# Fitting an antibody to an AsnC/Lrp ligand-binding domain

An acidic loop beside an alanine-rich helix poses a chemical problem: carboxylates are costly to take out of water, while small nonpolar side chains offer little to grip. An antibody Fv meets such a surface here, on a bacterial transcription regulator containing an AsnC/Lrp ligand-binding domain.

Target sequence: MAVTAWVLVQTEIGHARAVADAIAAADYDRVRVLCADTVTGPHDIIARFEGDDLDAISSAVENVVSNVGGVQNTVTCLSMWVG

Starting antibody: VH: EVQLLESGGGLEQPGGSLRLSCVVSGFTFSLYRMNWVRQAPGKGLEWVAIIRGDEGEKYHADSVKGRFTISRDDSKNTLFLQMNNLRAEDTAVYYCTTRMPGEPPNLVSFWGQGTLVTVSS VL: DIVMTQSPLSLPVSPGEPASISCRSTQSLLINSRKRLDWYLQKPGQSPQLLIYLASYRASGVPDRFSGSGSGTYFTLKISRVEAEDFGVYYCVQTLQSPRTFGQGTKLEIK

Modelled complex:
């Protein structure tokens, strides 16, 4: 069943938009990026992922998102909503 | 080092079948959707098929829908294209390809060298 | 399917001169503030390679003499000064919907 998560990304100064756009444009297998927006606050990007399962999201964040140049850290927040 | 290696091309008659393979190394294959793109001799590029996940969404161009089927085996790092009911217009070099983040935050694409399919009338 | 139309189909140019190639789609490629239009270059005897993604970002390793721009249905690739390694066929492709569809190609060739 599909799962959704919010991925909060902290980037090097000046890189937020380019990082968000790279996250949005990559050819992901078992996930898709529903949005990737630059934001104010303690993180620079909020992206929403939909994945086949939690492992899919975890893999994409760990192995694709975290490897985008300019990414300093990520936090993955699962949706807590039921209906 | 990323490598994509196509195989399985050859000469076939109209109405025949071929199965193309693309063996991948140098990256985690299961993280990326895979694509077949073809190029008829002296012609432009055509995106033939895309696959996401081994049970997931498959998309085929109208020109091949119903005749070609894209598939993948993540345990063998291999992408496939089953081509049935071949026609002369399917004559082309077939490439497998994907794209992923490079360094710095920019994308890069990877392509195989291609495998030639010839369908003689 | 979204039809992509390139102009010109052949562009003779001398090295050192600028070049401009256009691409038009039958529907807007804009979604969520992103323009789902890529450019590929196929040099003679080589596989295609990604040049520009999301209308304006250069792919990794692409020199800054290449730039892309555009709006919903009309996009332009510019080369500020053509160099010897830039000759080949340039393709636009929409990545808004599957299947992705290419333009016809523009052959950049020595004048």
């Amino acid at each position: 069943m599909a799962v959704t998560a919010w991925v909060l990304v902290q980037t090097e100064i000046g890189h937020a938009r380019a990082v968000a756009d790279a996250i949005a444009a990559a050819d992901y297998d078992r996930v898709r990026v529903l949005c990737a927006d630059t934001v104010t606050g303690p993180h620079d990007i909020i992206a929403r992922f939909e994945g086949d399962d939690l492992d899919a999201i975890s893999s994409a964040v760990e192995n694709v998102v975290s490897n985008v140049g300019g990414v300093q850290n990520t936090v993955t927040c699962l949706s807590m909503w039921v209906g | 080092e990323v490598q994509l290696l196509e195989s399985g091309g050859g000469l076939e008659q109209p109405g025949g079948s071929l199965r193309l393979s693309c063996v991948v190394s140098g990256f985690t294959f299961s993280l990326y959707r895979m694509n077949w793109v073809r190029q008829a001799p002296g012609k432009g590029l055509e995106w033939v098929a895309i696959i996401r996940g081994d049970e997931g969404e498959k998309y085929h161009a109208d020109s091949v829908k119903g005749r070609f089927t894209i598939s993948r085996d993540d345990s063998k790092n291999t992408l496939f294209l089953q081509m049935n009911n071949l026609r002369a217009e399917d004559t082309a070099v077939y490439y497998c390809t994907t794209r992923m983040p490079g360094e710095p935050p920019n994308l890069v694409s990877f392509w195989g060298q291609g495998t030639l399919v010839t369908v003689s009338s | 399917d979204i039809v992509m139309t390139q102009s010109p189909l052949s562009l003779p140019v001398s090295p050192g001169e600028p070049a401009s190639i256009s691409c038009r789609s039958t529907q807007s490629l804009l979604i969520n503030s992103r323009k789902r239009l890529d450019w590929y270059l196929q040099k003679p005897g080589q596989s295609p390679q990604l040049l520009i993604y999301l209308a304006s970002y250069r792919a990794s390793g692409v020199p800054d003499r290449f730039s892309g721009s555009g709006s919903g249905t009309y996009f332009t690739l510019k080369i500020s000064r053509v160099e010897a390694e830039d000759f080949g066929v340039y393709y636009c492709v929409q990545t808004l919907q599957s299947p992705r569809t290419f333009g016809q190609g523009t052959k950049l060739e020595i004048k």

All structures and effects on binding are computed estimates, with no experimental test behind them. Numbering runs sequentially along each chain. Each mutant is compared with the baseline, the best design so far, and its edits carry forward only if it becomes the new baseline.

## 1. Heavy-chain I51->V and T98->N

Heavy-chain I51 and T98 only graze target D29 and D27, respectively. If we swap in both edits, does the antibody hold on any differently? Yes, it is predicted to lose some hold. No reliable bound structure emerges, and such faint contacts do not explain the loss.

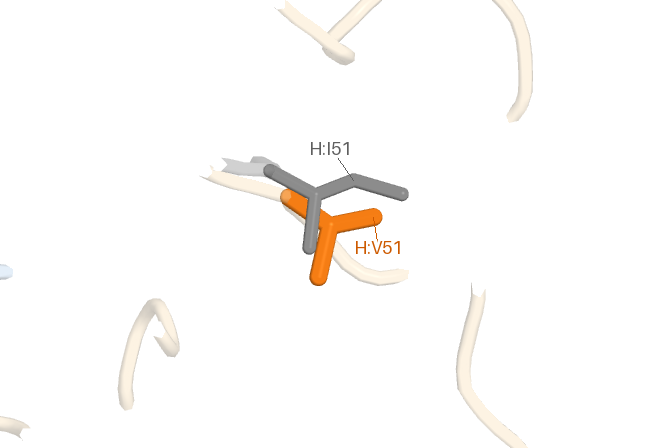
Heavy-chain I51->V is shown with the old side chain gray and the new one orange; target residues, blue in close-ups, are too distant to appear. Here and below, any dashes link polar atoms that lie close in one sampled model; the text counts only contacts that most of the models share.

## 2. Light-chain L54->M and R100->N

Light-chain L54 rests against target D21 and A25, while light-chain R100 forms a salt bridge with target D27. Does this mutant retain, exceed or fall short of baseline binding? Its predicted binding falls short, and its placement is uncertain. Losing the charge pair may matter, but neither edit is tested alone.

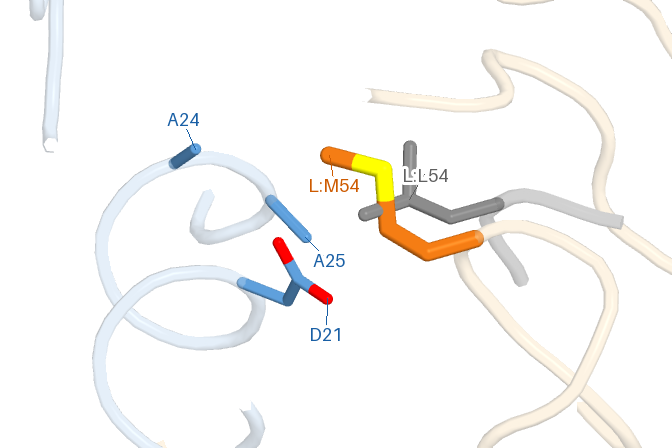
Light-chain L54->M appears with target D21, A24 and A25.

## 3. Light-chain N32->T

Light-chain N32, in CDR-L1, brushes target L34. Is threonine likely to strengthen binding? No, the predicted effect is about neutral. Threonine makes no lasting target contact, suggesting that this position contributes little.

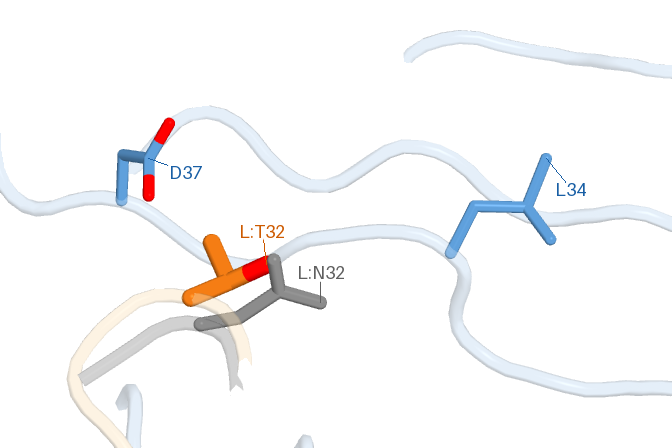
Light-chain N32->T appears with target L34 and D37.

## 4. Heavy-chain R33->H

Heavy-chain R33, in CDR-H1, lies against target D27 and Y28, hydrogen-bonds to both backbones and forms a salt bridge with D27. Does histidine change the antibody's hold? Yes, the modeled hold weakens. The new contacts are unresolved, but a ring close to the main chain may fit poorly where the two backbones meet.

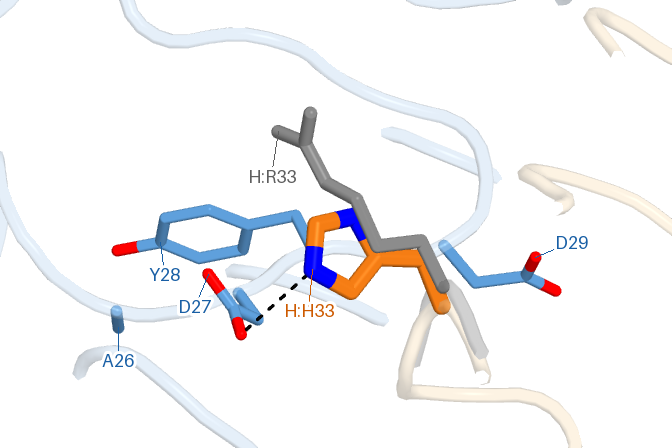
Heavy-chain R33->H appears with target D27, Y28 and D29.

## 5. Heavy-chain S30->R

Heavy-chain S30 just reaches target D29 and R30. Does the arginine mutant match, beat or trail the baseline? It trails in predicted binding, with no dependable pose. Despite the nearby aspartate, arginine may be too bulky or be repelled by target R30.

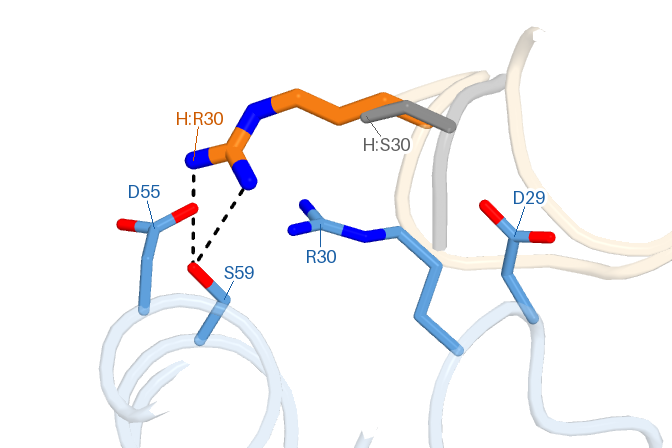
Heavy-chain S30->R appears with target D29, R30, D55 and S59.

## 6. Light-chain R36->A

Light-chain R36 hydrogen-bonds to the backbone of target A24, in the helix. Is alanine likely to strengthen binding? No, it is predicted to weaken it. The mutant's placement is unclear, but a methyl group cannot donate that hydrogen bond, which plausibly explains the loss.

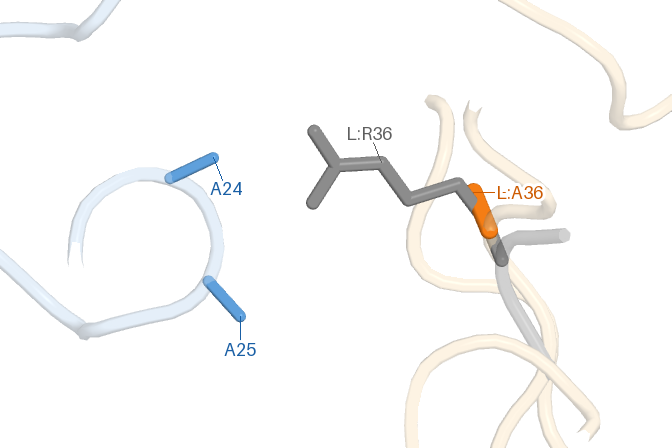
Light-chain R36->A appears with target A24 and A25.

## 7. Heavy-chain L31->A

Heavy-chain L31 shares a backbone hydrogen bond with target D29 and leans on target S59 and N63. With alanine swapped in, does the antibody hold on differently? Yes, it is predicted to hold better, and this becomes the baseline.

Alanine keeps the backbone bond and the contact with target N63. Heavy-chain T28 now meets that asparagine, heavy-chain Y32 bonds to its backbone, and heavy-chain P105 reaches target H15, although heavy-chain R33 loses its salt bridge. A smaller side chain may let CDR-H1 settle closer.

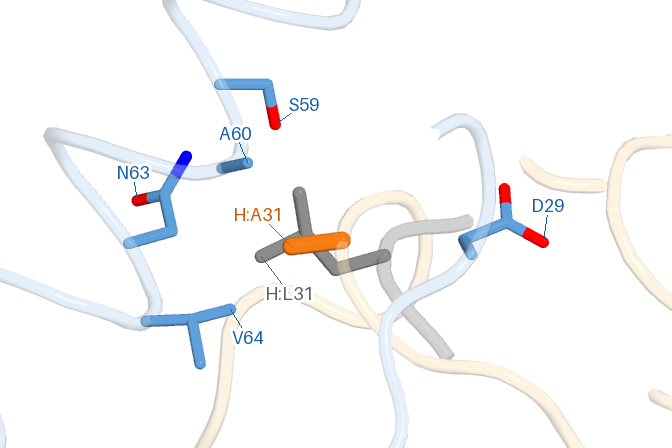
Heavy-chain L31->A appears with target D29, S59 and N63.

## 8. Heavy-chain N106->G and L107->E

In CDR-H3, heavy-chain N106 skims target A22, while heavy-chain L107 covers target A22, A25 and A26. Does this mutant retain, exceed or fall short of baseline binding? It is predicted to fall far short, with no clear pose. Placing a carboxylate against alanines is probably costly, though glycine could also loosen the loop.

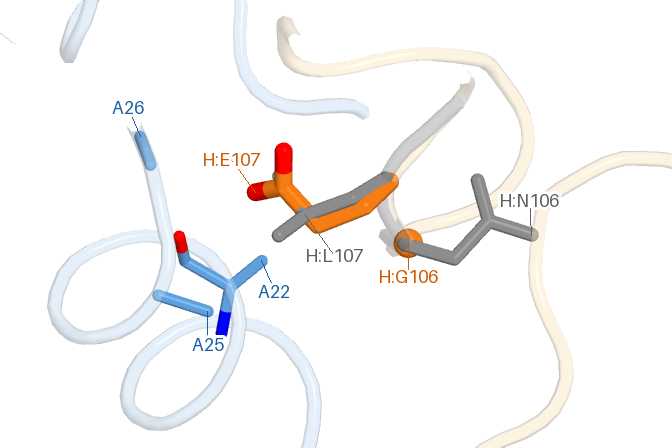
Heavy-chain N106->G and L107->E appear with target A22, A25 and A26.

## 9. Heavy-chain A31->Y and P105->E

Heavy-chain A31 bonds to the backbone of target D29 and touches target N63; heavy-chain P105 nestles against target H15, A18, V19 and G69. Are these edits likely to strengthen binding? No, predicted binding drops sharply, and no trustworthy complex emerges. Tyrosine may crowd CDR-H1, glutamate may suit proline's largely nonpolar surroundings poorly, or both.

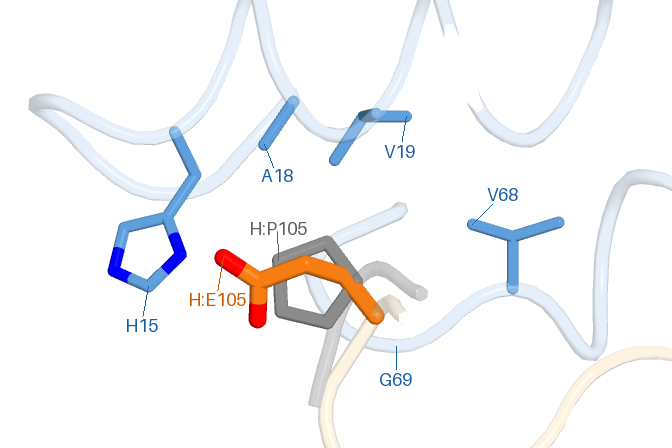
Heavy-chain P105->E appears with target H15, A18, V19 and G69.

## 10. Heavy-chain E103->W and light-chain L54->K

Heavy-chain E103 grazes target G69, and light-chain L54 sits against target D21 and A25. Does swapping both alter the hold? Yes, the predicted hold is much weaker, and the geometry is uncertain. Lysine may be a poor substitute for nonpolar packing, even near an aspartate, but tryptophan could also be responsible.

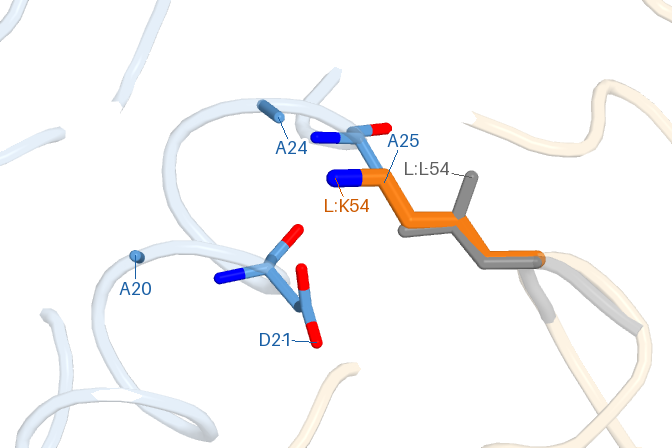
Light-chain L54->K is laid onto the earlier design's pose, beside target D21, A24 and A25.

## 11. Light-chain L54->F

Light-chain L54, the CDR-L2 residue against target D21 and A25, now changes alone. Does phenylalanine match, beat or trail the baseline? It trails in predicted binding. The ring contacts target A24 and A25, while light-chain R36 loses its bond to target A24 and heavy-chain P105 leaves target H15. The extra bulk seems to disturb the fit along the helix.

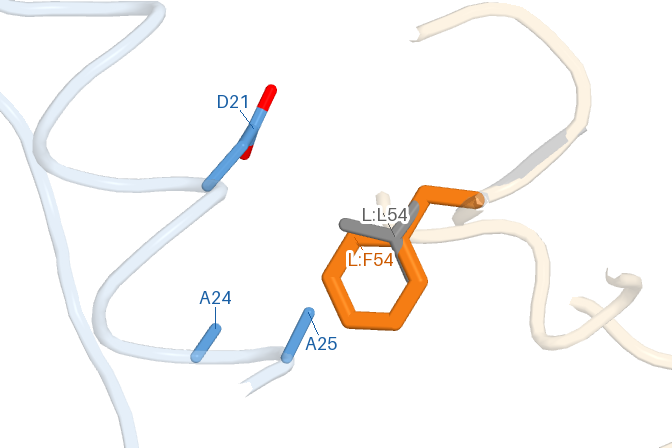
Light-chain L54->F appears with target D21, A24 and A25.

## 12. Light-chain L54->V

Valine offers a shorter side chain where light-chain L54 meets target D21 and A25. Is it likely to strengthen binding? No, it is predicted to weaken binding greatly, leaving no reliable pose. Together with phenylalanine, this suggests that leucine's reach and shape matter beyond its hydrophobicity.

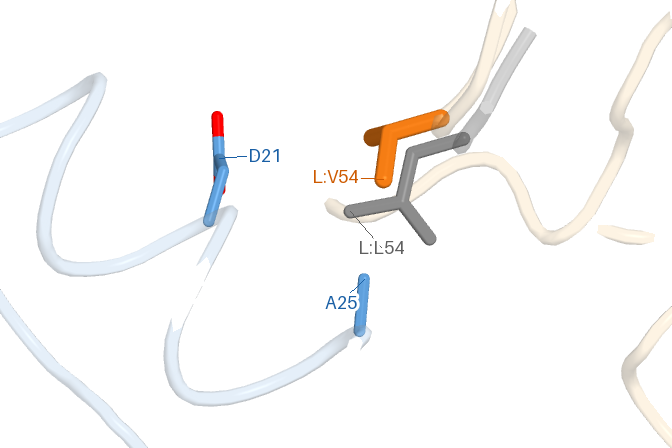
Light-chain L54->V appears with target D21 and A25.

## 13. Light-chain R34->Y

Light-chain R34 lies across target D21, A24 and A36, forming a salt bridge with the first and a hydrogen bond to the backbone of the last. Does tyrosine change the hold? Yes, the modeled hold is far weaker. Its contacts cannot be assigned, but a neutral ring cannot replace the salt bridge, probably part of the cost.

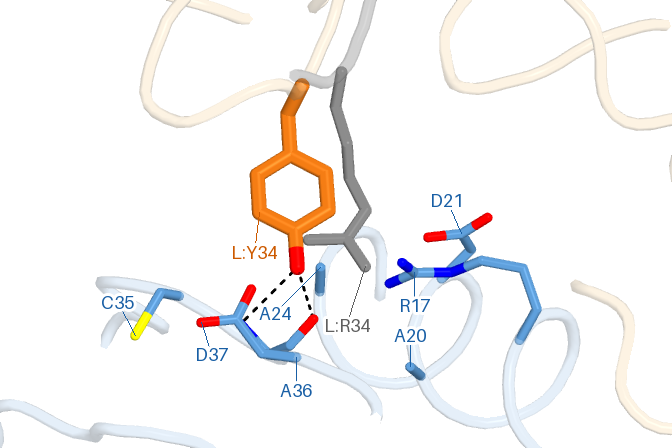
Light-chain R34->Y appears with target D21, A24 and A36.

## 14. Heavy-chain G102->W and light-chain Y57->H

Heavy-chain G102 shares a backbone hydrogen bond with target G69. Light-chain Y57 touches target A18 and D21, hydrogen-bonding to the latter. Does this mutant retain, exceed or fall short of baseline binding? It roughly retains predicted binding, so the baseline stays.

Histidine keeps the bond to target D21, while tryptophan only brushes target G69. Packing is also lost between heavy-chain P101 and target N67, and between light-chain R34 and target D21. The contacts do not explain why these losses cost so little.

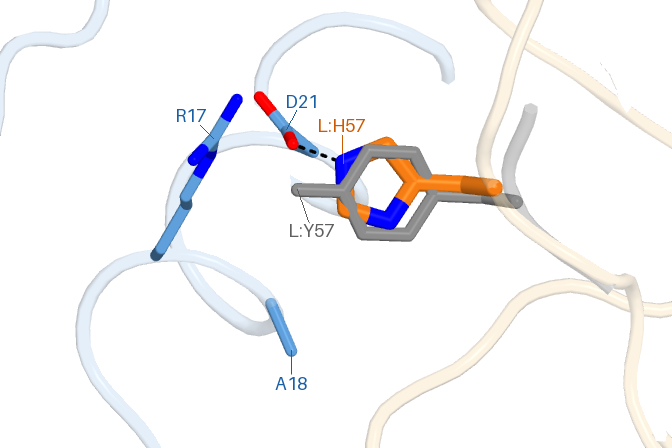
Light-chain Y57->H appears with target R17, A18 and D21.

## 15. Light-chain R34->K

Lysine keeps the positive charge where light-chain R34 links target D21 to the backbone of target A36. Is it likely to strengthen binding? No, predicted binding is far weaker, with no settled pose. Charge alone appears insufficient; arginine's longer reach and branched hydrogen-bonding head may supply what both lysine and tyrosine lack.

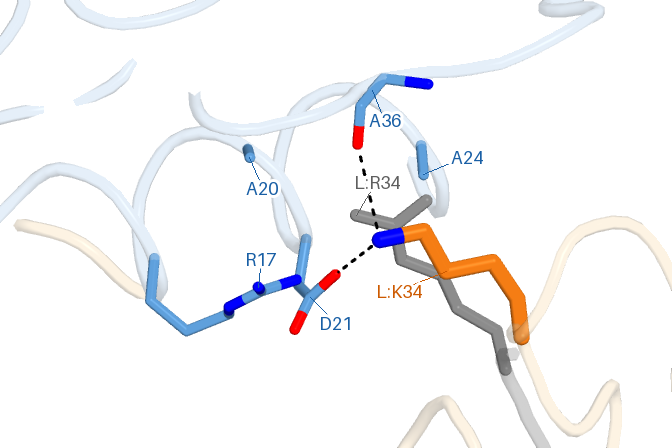
Light-chain R34->K appears with target D21, A24 and A36.

## 16. Heavy-chain P104->G

Heavy-chain P104, in CDR-H3, makes only glancing contact with target G69. If we swap in glycine, does the antibody hold on differently? Yes, it is predicted to hold far better, and this becomes the baseline.

Glycine forms a backbone hydrogen bond with target G69, plausibly because it has the amide hydrogen and flexibility that proline lacks. Heavy-chain R33 also regains its salt bridge with target D27, while losing its bond to the backbone of target Y28.

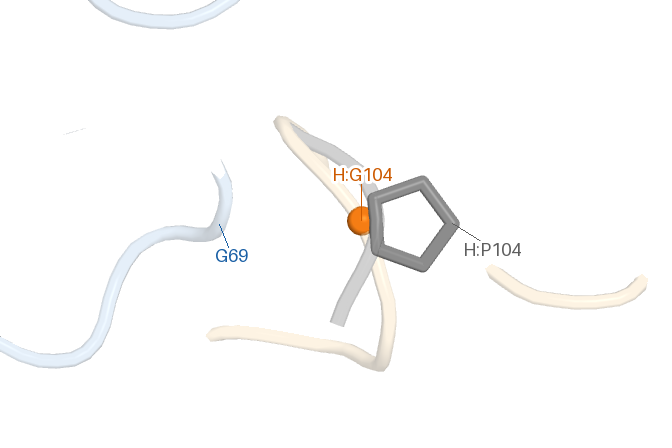
Heavy-chain P104->G appears with target G69.

## 17. Heavy-chain E103->P

Heavy-chain E103 now has no persistent target contact. Does proline match, beat or trail the baseline? It roughly matches it in predicted binding and is not kept. Proline merely skims target G69, so it probably adds little to the interface.

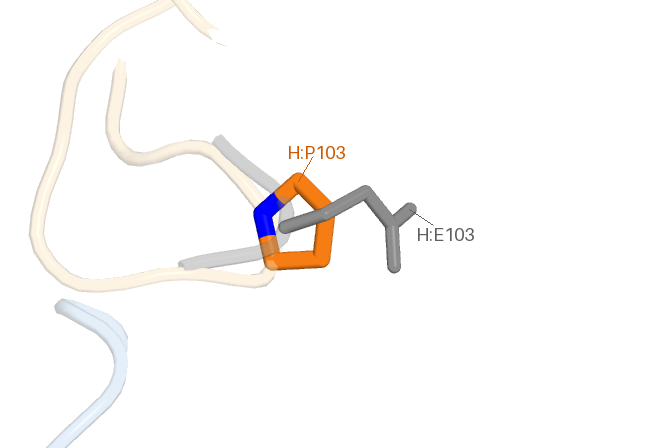
Heavy-chain E103->P appears with no target residue near enough to draw.

## 18. Heavy-chain R33->A and light-chain Q97->E

Heavy-chain R33 engages target D27 through packing, a backbone hydrogen bond and a salt bridge; light-chain Q97 makes no consistent target contact. Are these edits likely to strengthen binding? Yes, predicted binding improves, and both are kept.

Alanine preserves the packing and backbone bond, while the new glutamate finds no regular target partner. Heavy-chain D54 gains contact with target D52, and heavy-chain R99 loses a hydrogen bond from its backbone to target D27. The removed salt bridge seems dispensable, and alanine may fit where histidine does not, but neither edit can be credited alone.

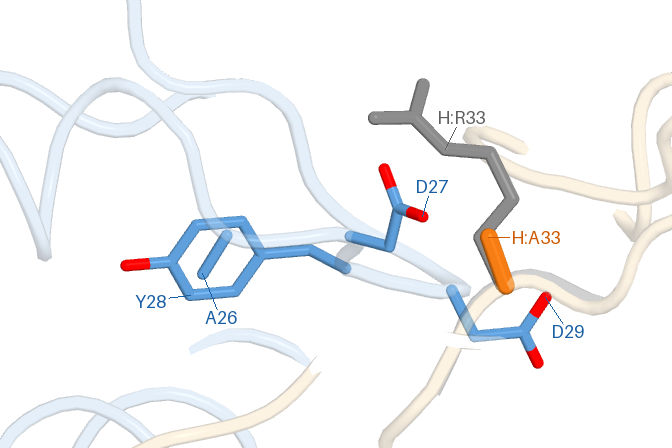
Heavy-chain R33->A appears with target D27, Y28 and D29.

## What this target wants from a binder

The best design combines heavy-chain L31->A, R33->A and P104->G with light-chain Q97->E. Its interface is modeled with confidence, and its predicted binding is far better than the starting antibody's.

Final antibody: VH: EVQLLESGGGLEQPGGSLRLSCVVSGFTFSAYAMNWVRQAPGKGLEWVAIIRGDEGEKYHADSVKGRFTISRDDSKNTLFLQMNNLRAEDTAVYYCTTRMPGEGPNLVSFWGQGTLVTVSS VL: DIVMTQSPLSLPVSPGEPASISCRSTQSLLINSRKRLDWYLQKPGQSPQLLIYLASYRASGVPDRFSGSGSGTYFTLKISRVEAEDFGVYYCVQTLESPRTFGQGTKLEIK

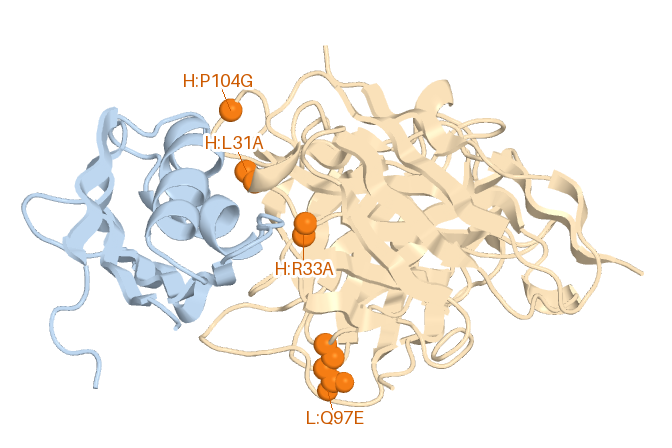
The final complex shows the target in pale blue and the antibody in pale orange, with side chains that differ from the start as orange spheres.

The predictions favor small residues where backbones meet: alanine at heavy-chain 31 and, less certainly, 33, facing target D29 and D27, and glycine at heavy-chain 104, facing target G69. Along the alanine-rich helix, they favor leucine at light-chain 54 and arginine at light-chain 34 and 36.

Heavy-chain P101, P105 and L107 supply further nonpolar packing. Heavy-chain R99 and light-chain R100 pair with target D27, and heavy-chain R72 pairs with target D29. These roles rest on modeled contacts, since no single edit isolates them.

The predictions argue against resizing light-chain L54, treating lysine as equivalent to light-chain R34, and placing arginine at heavy-chain 30 or histidine at heavy-chain 33. Paired edits also caution against glutamate at heavy-chain 105 or 107. Although the site is acidic, positive charge appears to help only where the side chain carrying it fits.